Engineer: Which target and which antibody are we discussing?

Analyst: The target is a HicA family toxin, from a type II toxin-antitoxin system in Actinomycetes. The binder is an antibody Fv with a heavy chain (HC) and a light chain (LC), and residues are numbered sequentially along each chain.

Target sequence: MPVPSQPAHLSKHQRSTLRQIFQHPAGHNIGWRAVLSLLAAVGSAEERHDGKVAVTIGAQTEYFEPPRHKDITTQAVVNLRRMLTQTGYRADAAKPPAGSAP

Starting design: VH: QVQLVQSGAELKKPGASVKLSCKASGYTFTDSIISWVKQATGQGLEWIGEIFIEDDDTYYNEKFKGRATLTADKSTSTAYMELRSLRSEDSAVYFCARTHFRGDDTIWGTGTTVTVSS VL: DIQMTQSPSSLSASVGDRVTITCKASDHIYDDLAWYQQKPGQAPRLLISGASTLHTGVPSRFSGSGTGKDYTLTISSLQPEDFATYYCQQSHKAPSTFGGGTKVEIK

Folding the sequences together gives this model.
């Protein structure tokens, strides 16, 4: 799954979702569809036949269960935050870090 | 309440530049994304670009990249679009539109007619 | 770029008719779709955001539906003030793009 070689330009909704993922406390009704939209810009999400989703951000791939309701779990938020942080994303940045995509 | 007042009509020759303004009132300007949209007479809508007022981040439709520049002046709550190297096909009504960063409510300005003729 | 294919390009209808307008995106847009109404000489007016959320002050005869790539605007009982041109817009991926428009005319 290719990672963009240039900084991704995040839409308004994608920027909002990124900020929600980094909020403390977590769990403020972050929709799964909003997460999938963000992943279309910062990584990838591949649905598997077993119903799990392989989420890749940078060099990291982790498997997520789509929520039974529309919103992701607190554990999913924590996992996404960790993956985004390890790639250099932060709450106050709408773009990849300056050193990640010259 | 929320209003976008756009500058008046412009008559230009090919090769000239135009700078259009879009003055906002009615809420905090820095929470805004300002988009610019072209509509030629009897035609549909074409997105030119947007500016995130909070951090001045901009993105342009490739068709206009290199000719269009979006800026904003926070002290006057005014967004600007400059279009350079005008051509006859740039004749159109140009709208600004504002969306609140945390909301989905889009408010449109009244439009500015630009006419490019030799 | 994500293309938005809107259909029909025009239609004729009578007051009271149910009108359906569709937009198909060339790629998934995750419900980041708005519907606008535009009358001659006026700016567009927001009707629906997020594919299905009715904007404040818009009559309930307007509704939006769809997901993925396929989206629909419905006017359940057309009124005289509804004769206008309608546009969809995706804002999922820059450049944001509009459908070609649907002109709704009186029969």
């Amino acid at each position: 799954m290719p990672v963009p070689s240039q900084p991704a330009h995040l839409s308004k909704h994608q920027r909002s979702t990124l900020r929600q993922i980094f909020q403390h406390p977590a769990g403020h009704n972050i929709g799964w569809r909003a997460v999938l939209s963000l992943l279309a810009a910062v990584g990838s999400a591949e649905e598997r036949h077993d119903g799990k989703v392989a989420v890749t951000i940078g060099a990291q791939t982790e498997y997520f269960e789509p929520p039974r309701h529309k919103d992701i779990t607190t554990q999913a938020v924590v996992n996404l935050r960790r993956m985004l942080t390890q790639t250099g994303y932060r709450a106050d940045a709408a773009k990849p870090p300056a050193g990640s995509a010259p | 309440q929320v209003q976008l007042v756009q500058s008046g009509a412009e008559l230009k020759k090919p090769g000239a530049s135009v700078k259009l303004s879009c003055k906002a009132s009615g809420y905090t300007f820095t929470d805004s994304i300002i988009s610019w949209v072209k509509q030629a007479t009897g035609q549909g809508l074409e997105w030119i670009g947007e500016i995130f007022i909070e951090d001045d981040d901009t993105y342009y439709n490739e068709k206009f990249k290199g000719r269009a520049t979006l800026t904003a002046d926070k002290s006057t709550s005014t967004a600007y679009m400059e279009l350079r190297s005008l051509r006859s096909e740039d004749s159109a009504v140009y709208f600004c539109a504002r969306t609140h960063f945390r909301g989905d409510d889009t408010i449109w300005g009244t439009g500015t007619t630009v006419t490019v003729s030799s | 770029d994500i293309q938005m294919t809107q259909s029909p390009s025009s239609l004729s209808a009578s007051v009271g008719d149910r009108v359906t307008i569709t937009c198909k995106a060339s790629d998934h847009i995750y419900d980041d779709l708005a519907w606008y109404q535009q009358k001659p000489g006026q700016a567009p007016r927001l009707l629906i955001s997020g594919a299905s959320t009715l904007h404040t002050g818009v009559p309930s005869r307007f509704s939006g539906s769809g997901t993925g790539k396929d989206y629909t605007l419905t006017i359940s009982s057309l009124q005289p003030e509804d004769f206008a041109t309608y546009y969809c817009q995706q804002s999922h991926k820059a450049p944001s793009t509009f459908g070609g428009g649907t002109k709704v005319e009186i029969k």

Engineer: Where does the antibody sit?

Analyst: Mostly on target helices rich in positive charge. The HC faces target Lys12, Arg15 and Arg19, with His9 at the edge, while the LC covers His13, Arg33, Leu36, Ser37 and Ala40. Structures and binding effects alike are computed by a prediction model, not measured. Each mutant is compared with the best design so far, which at the outset is the starting design.

Engineer: Take HC Glu50→Asn with HC Glu54→Thr, both in CDR-H2. What do the old residues do?

Analyst: Glu54 forms a salt bridge with target Arg19; Glu50 has no steady contact. The mutant ranks far lower, and the starting design stays the best so far. The model no longer places the antibody with confidence, so there are no new contacts to read. Thr cannot pair with Arg19 by charge, which probably hurts, though the share of Glu50→Asn is unknown.

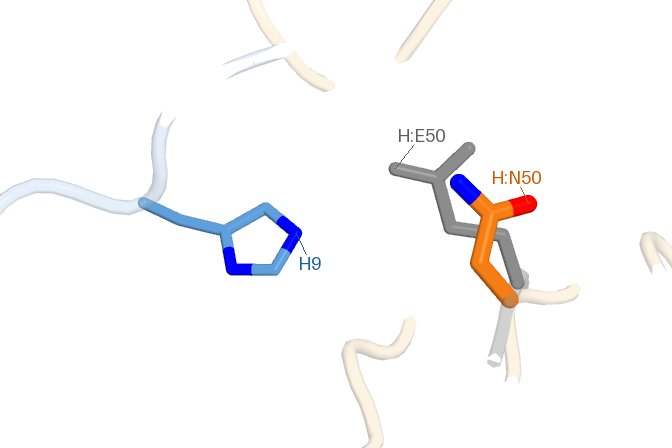
Close-up of HC Glu50→Asn laid onto the earlier design's pose, with the old side chain gray, the new one orange and target His9 blue. Only one of the repeated predictions is pictured each time, with dashes for its possible hydrogen bonds; a bond that most other predictions lack is treated as absent in the text.

Engineer: What about LC Tyr30→Leu, in CDR-L1?

Analyst: Tyr30 lies against target Arg33, Leu36, Ser37 and Ala40. With Leu, predicted affinity falls sharply, and the substitution is not kept. No reliable placement remains. Leu is greasy but lacks the aromatic ring and hydroxyl of Tyr, so it probably covers this mixed patch less well.

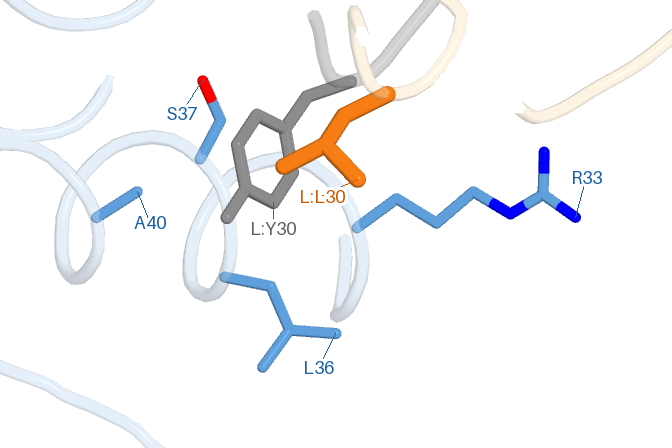
Close-up of LC Tyr30→Leu with target Arg33, Leu36, Ser37 and Ala40.

Engineer: Now two CDR-H2 substitutions together: HC Phe52→Asp and HC Asp57→Tyr.

Analyst: Phe52 rests on target Lys12 and Arg15. Asp57 forms a salt bridge with Arg15 and also touches Lys95. The pair makes a much poorer predicted binder and is dropped, with the binding arrangement left unresolved. One position loses its ring and the other its charge; either loss could matter, and this mutant cannot separate them.

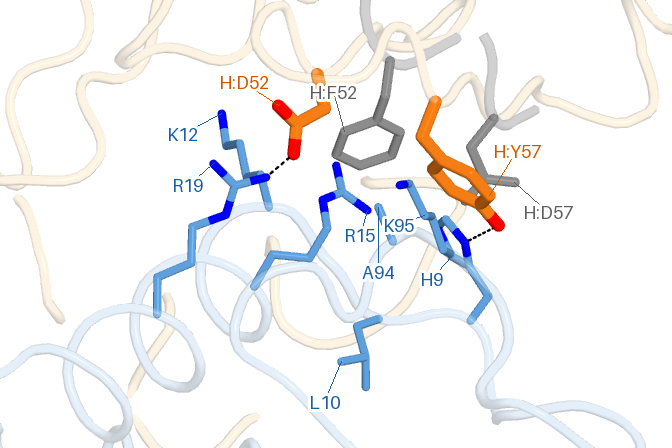
Close-up of HC Phe52→Asp and HC Asp57→Tyr with target residues including Lys12, Arg15 and Lys95.

Engineer: And HC Phe52→Ile alone?

Analyst: The same contacts with target Lys12 and Arg15 are at stake. Predicted binding is much weaker, so Phe52 stays. The model finds no dependable pose for the Ile version. Ile is hydrophobic too, but smaller and not aromatic, which suggests that the ring itself suits these two long, charged side chains.

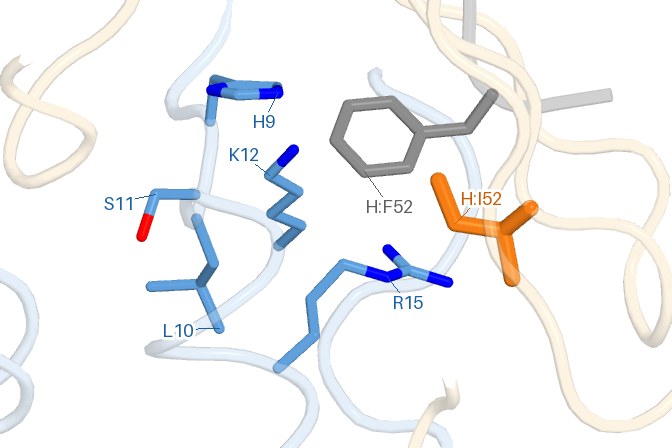
Close-up of HC Phe52→Ile with target residues including Lys12 and Arg15.

Engineer: HC Thr99→Val, in CDR-H3, hardly changes the size. What does Thr99 touch?

Analyst: It sits against target Lys12. The substitution is expected to reduce affinity strongly, and it is not carried forward. The new complex is too uncertain to interpret. Val lacks the hydroxyl of Thr, but the listed contact is only packing, so the contacts do not explain so large a drop.

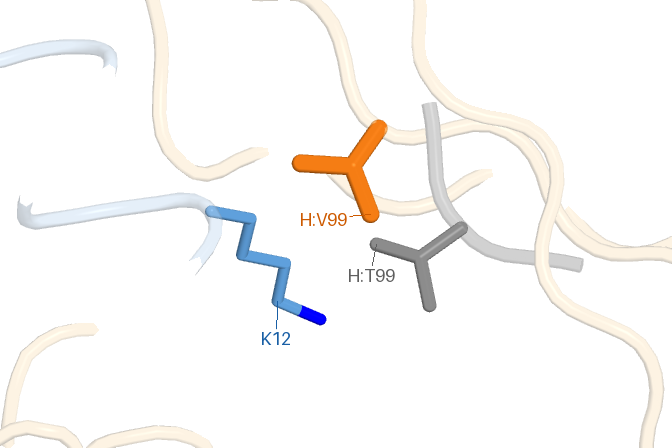
Close-up of HC Thr99→Val with target Lys12.

Engineer: HC Asp104→Met, also in CDR-H3?

Analyst: Asp104 has a salt bridge with target Lys12 and a hydrogen bond to target His13. The Met mutant ranks far below the best design so far, which is unchanged. Its placement is not trustworthy enough to show replacement contacts. Met is uncharged and cannot form that salt bridge, a likely cause.

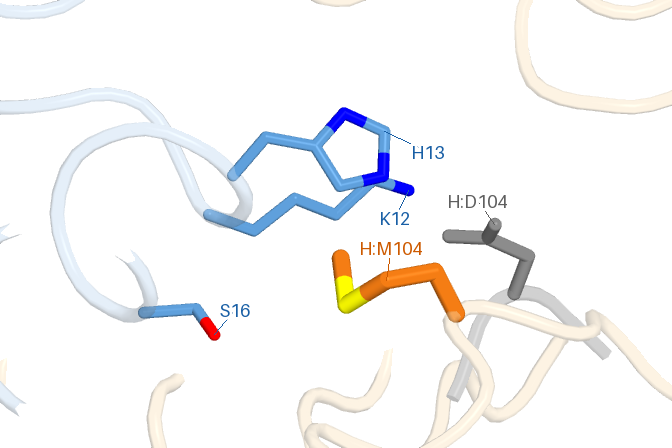
Close-up of HC Asp104→Met with target Lys12, His13 and Ser16.

Engineer: Consider HC Asp57→Glu, which keeps the acid, with HC Thr58→Val beside it.

Analyst: Asp57 pairs with target Arg15 and touches Lys95, while Thr58 only grazes His9. Predicted affinity drops steeply, and both substitutions are discarded. Again, no settled pose emerges. Glu keeps the charge but is longer, so the fit near Arg15 may be demanding; the effect of Thr58→Val cannot be ruled out.

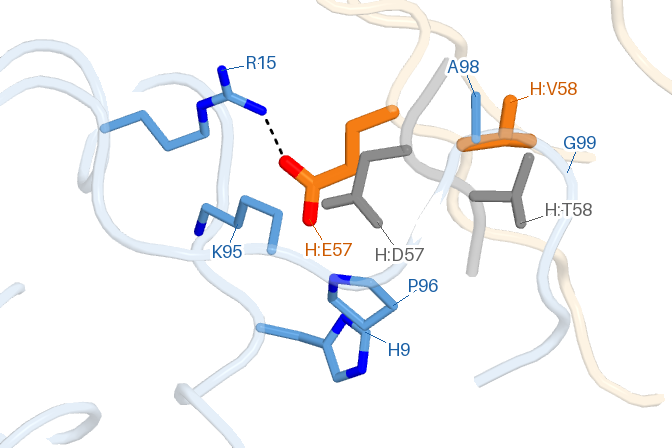
Close-up of HC Asp57→Glu and HC Thr58→Val with target residues including His9, Arg15 and Lys95.

Engineer: HC Phe101→Met, in CDR-H3?

Analyst: Phe101 packs against target Arg15, Ser16 and Arg19. The Met mutant is a better predicted binder and becomes the best design so far. Yet Met101 makes only light contact with Lys12 and Arg19, and LC Asp31 loses its packing on target Arg33. The listed contacts do not account for the gain.

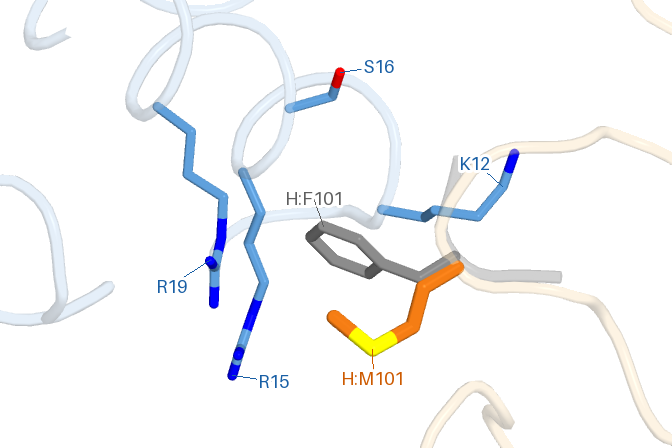
Close-up of HC Phe101→Met with target Lys12, Arg15, Ser16 and Arg19.

Engineer: Building on that, HC His100→Asp with LC Ala94→Ser?

Analyst: HC His100 makes slight contact with target Lys12, and LC Ala94, in CDR-L3, packs on target His9. The double mutant is a far poorer predicted binder, so the Met101 design remains the reference. The model cannot settle on a pose. An acid near Lys12 looks favorable on charge alone, so the contacts leave this result unexplained.

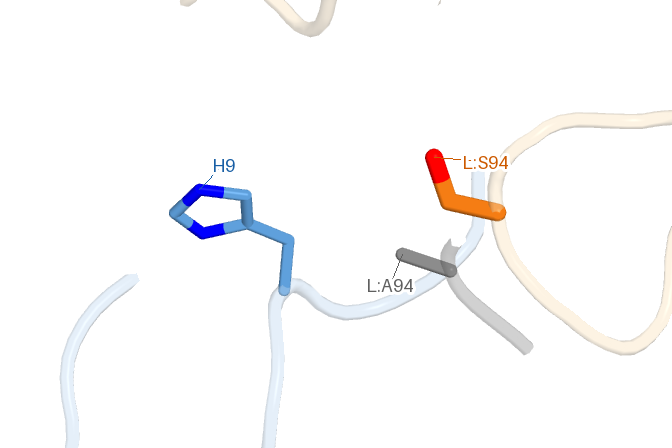
Close-up of LC Ala94→Ser with target His9.

Engineer: LC Tyr30→Phe with LC Ala94→Val?

Analyst: Tyr30 now packs on target Leu36, Ser37 and Ala40, and Ala94 on His9. Predicted binding weakens greatly, and neither substitution is kept. The interface cannot be read with confidence. Phe keeps the ring but loses the hydroxyl, while Val is bulkier than Ala. Either change might be to blame.

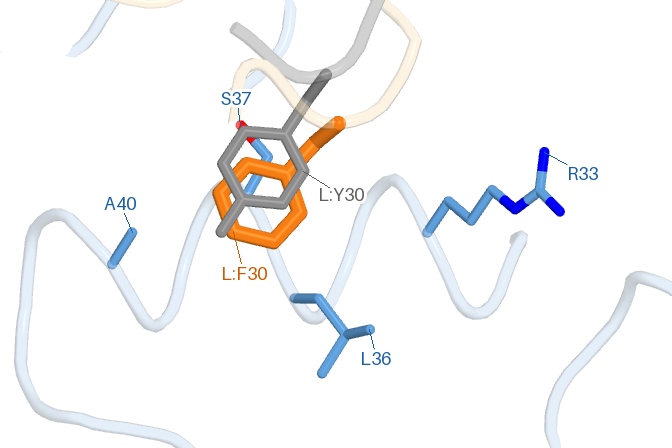
Close-up of LC Tyr30→Phe with target Arg33, Leu36, Ser37 and Ala40.

Engineer: HC Ile33→Leu, in CDR-H1, together with HC Phe52→Asp?

Analyst: Ile33 packs on target Lys12; Phe52 packs on Lys12 and Arg15. The mutant ranks much lower and is set aside, with no firm contacts to report. Asp brings a negative charge toward two positive residues but gives up the aromatic surface, and that loss may outweigh the charge. The part played by Leu33 stays open.

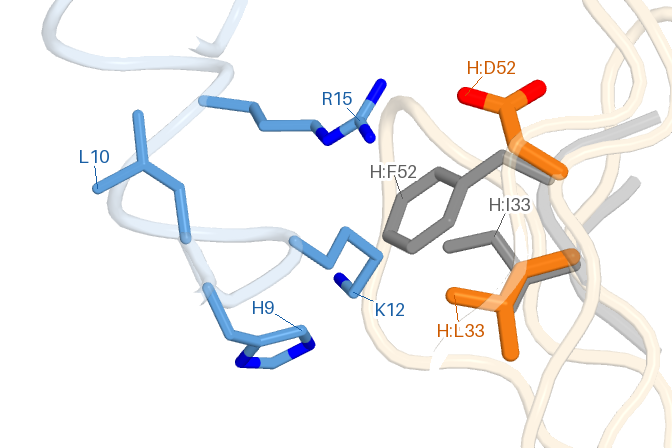
Close-up of HC Ile33→Leu and HC Phe52→Asp laid onto the earlier design's pose, with target His9, Leu10, Lys12 and Arg15.

Engineer: HC His100→Pro by itself?

Analyst: His100 still only brushes target Lys12. With Pro, predicted affinity rises, and this becomes the best design so far. The backbone of Pro100 now hydrogen-bonds to Lys12. Proline restricts backbone motion, so it may help hold the loop in a suitable shape.

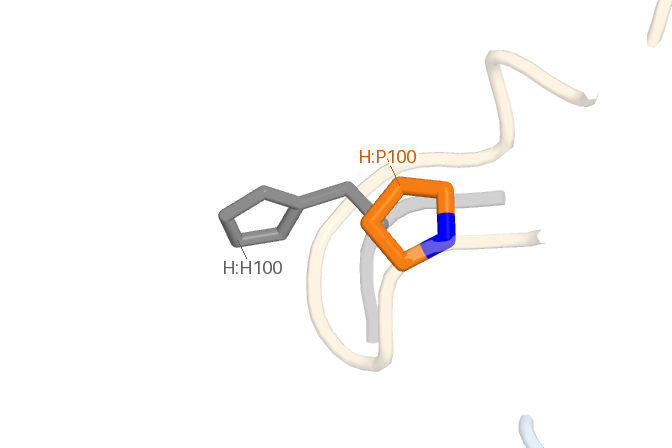
Close-up of HC His100→Pro, with no target residue close enough to be drawn.

Engineer: HC Phe52→Lys with LC Tyr30→Phe?

Analyst: Phe52 covers target Lys12 and Arg15, and Tyr30 touches Leu36 and Ser37. The pair is expected to cut affinity severely, so the Pro100 design stands. No convincing complex is predicted. Lys52 would put a positive charge near two others, a probable source of repulsion, though Phe30 may also contribute.

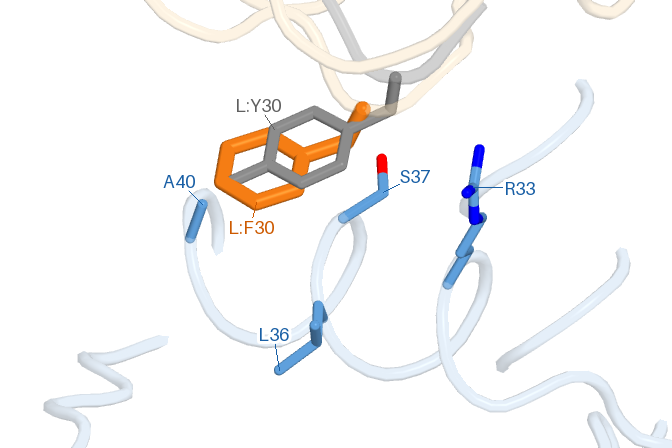
Close-up of LC Tyr30→Phe with target Arg33, Leu36, Ser37 and Ala40.

Engineer: HC Asp55→His and HC Tyr59→Asp, both in CDR-H2?

Analyst: Asp55 forms a salt bridge with target Arg15, and Tyr59 packs on target His9. This mutant is a much weaker predicted binder and is not adopted. Here the contacts are visible: the antibody shifts, His55 just reaches target Asp92, and Asp59 still packs on His9. Losing the salt bridge with Arg15 is the plainest likely cause, but the substitutions are not separated.

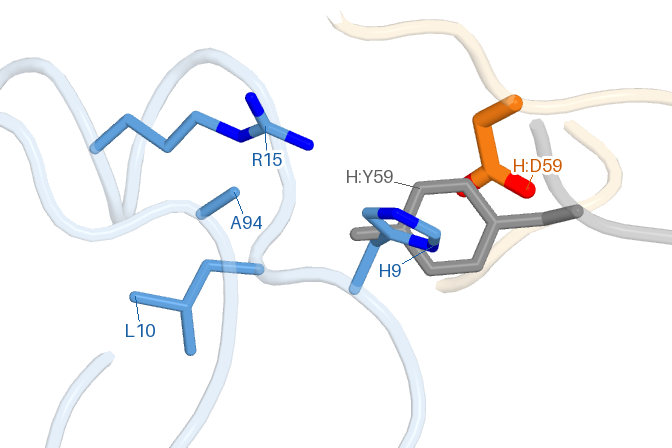
Close-up of HC Tyr59→Asp with target His9, Leu10, Arg15 and Ala94.

Engineer: HC Ile33→Val with LC Asp32→Phe, in CDR-L1?

Analyst: Ile33 packs on target Lys12, and LC Asp32 hydrogen-bonds to target His13. The double mutant ranks higher and becomes the best design so far. Val33 keeps the Lys12 contact, while Phe32 packs on His13, Ala34 and Ser37. Nearby, LC Ser91 gains a hydrogen bond to His13, and the backbone of LC His92 gains bonds to Ser11 and Gln14. The larger aromatic surface of Phe32 may help, but neither substitution is tested alone.

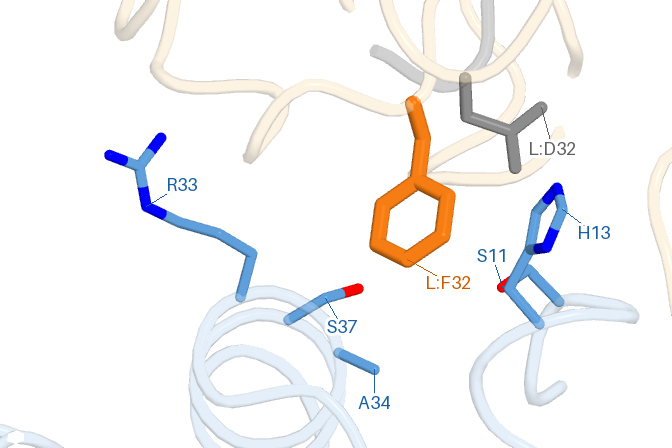
Close-up of LC Asp32→Phe with target Ser11, His13, Arg33, Ala34 and Ser37.

Engineer: HC Met101→Phe, restoring the original residue, with HC Arg102→Tyr beside it?

Analyst: In this context Met101 packs on target Lys12 and Arg15, and its backbone hydrogen-bonds to Ser16. Arg102 has slight contact with Ser16 and Gln23. Predicted binding is stronger, and the pair is carried forward. Phe101 packs on Arg15, Ser16 and Arg19, with a backbone hydrogen bond to Lys12; Tyr102 packs on Ser16 and Gln20. HC Asp104 loses its salt bridge with Lys12. The added aromatic contact may compensate, though the credit cannot be divided.

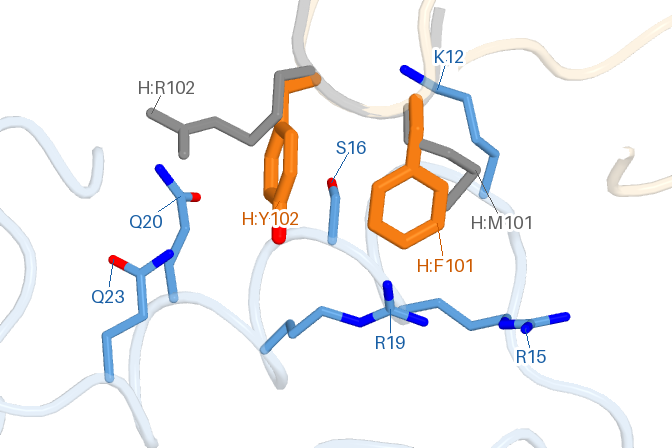
Close-up of HC Met101→Phe and HC Arg102→Tyr with target Lys12, Arg15, Ser16, Arg19, Gln20 and Gln23.

Engineer: Which design is the overall best?

Analyst: That last one. It is predicted to bind far better than the starting design, and it differs by HC Ile33→Val, His100→Pro and Arg102→Tyr, plus LC Asp32→Phe.

Final design: VH: QVQLVQSGAELKKPGASVKLSCKASGYTFTDSVISWVKQATGQGLEWIGEIFIEDDDTYYNEKFKGRATLTADKSTSTAYMELRSLRSEDSAVYFCARTPFYGDDTIWGTGTTVTVSS VL: DIQMTQSPSSLSASVGDRVTITCKASDHIYDFLAWYQQKPGQAPRLLISGASTLHTGVPSRFSGSGTGKDYTLTISSLQPEDFATYYCQQSHKAPSTFGGGTKVEIK

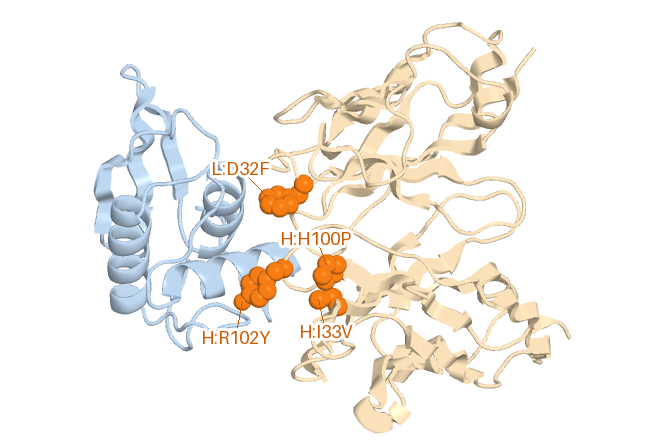
The whole final complex, with the target pale blue, the binder pale orange and the side chains that differ from the start shown as orange spheres.

Engineer: So what does this target want from a binder?

Analyst: The predictions favor acids and aromatics facing its positively charged helix. In CDR-H2, Glu54 pairs with target Arg19, and Asp55 and Asp57 with Arg15. Mutants changing any of these rank far lower, always with a second substitution present. HC position 52 favors Phe over Ile; Asp and Lys also fail there, but only in company.

In CDR-H3, Thr99 is favored over Val, and Pro100 over His. Position 101 accepts Met or Phe depending on context, with Phe beside Tyr102 in the final design. Asp104 matters in the starting design, but its salt bridge is absent at the end, so its later role is uncertain. At HC position 33, a small hydrophobic residue such as Val keeps the Lys12 contact.

On the LC, Tyr30 suits the patch formed by target Leu36, Ser37 and Ala40: Leu fails alone, Phe only in combinations. Phe32 appears to suit His13, Ala34 and Ser37, though it arrives with Val33. Ala94 is best left alone for now, since Ser and Val both fail there, each alongside another change.

What to avoid, then, is removing acids that pair with the target's arginines, placing positive charge against Lys12 and Arg15, or trading the key aromatics for smaller aliphatics. Even a conservative swap can be costly, as Thr99→Val shows. All of this is predicted; whether any of these designs really binds is unknown.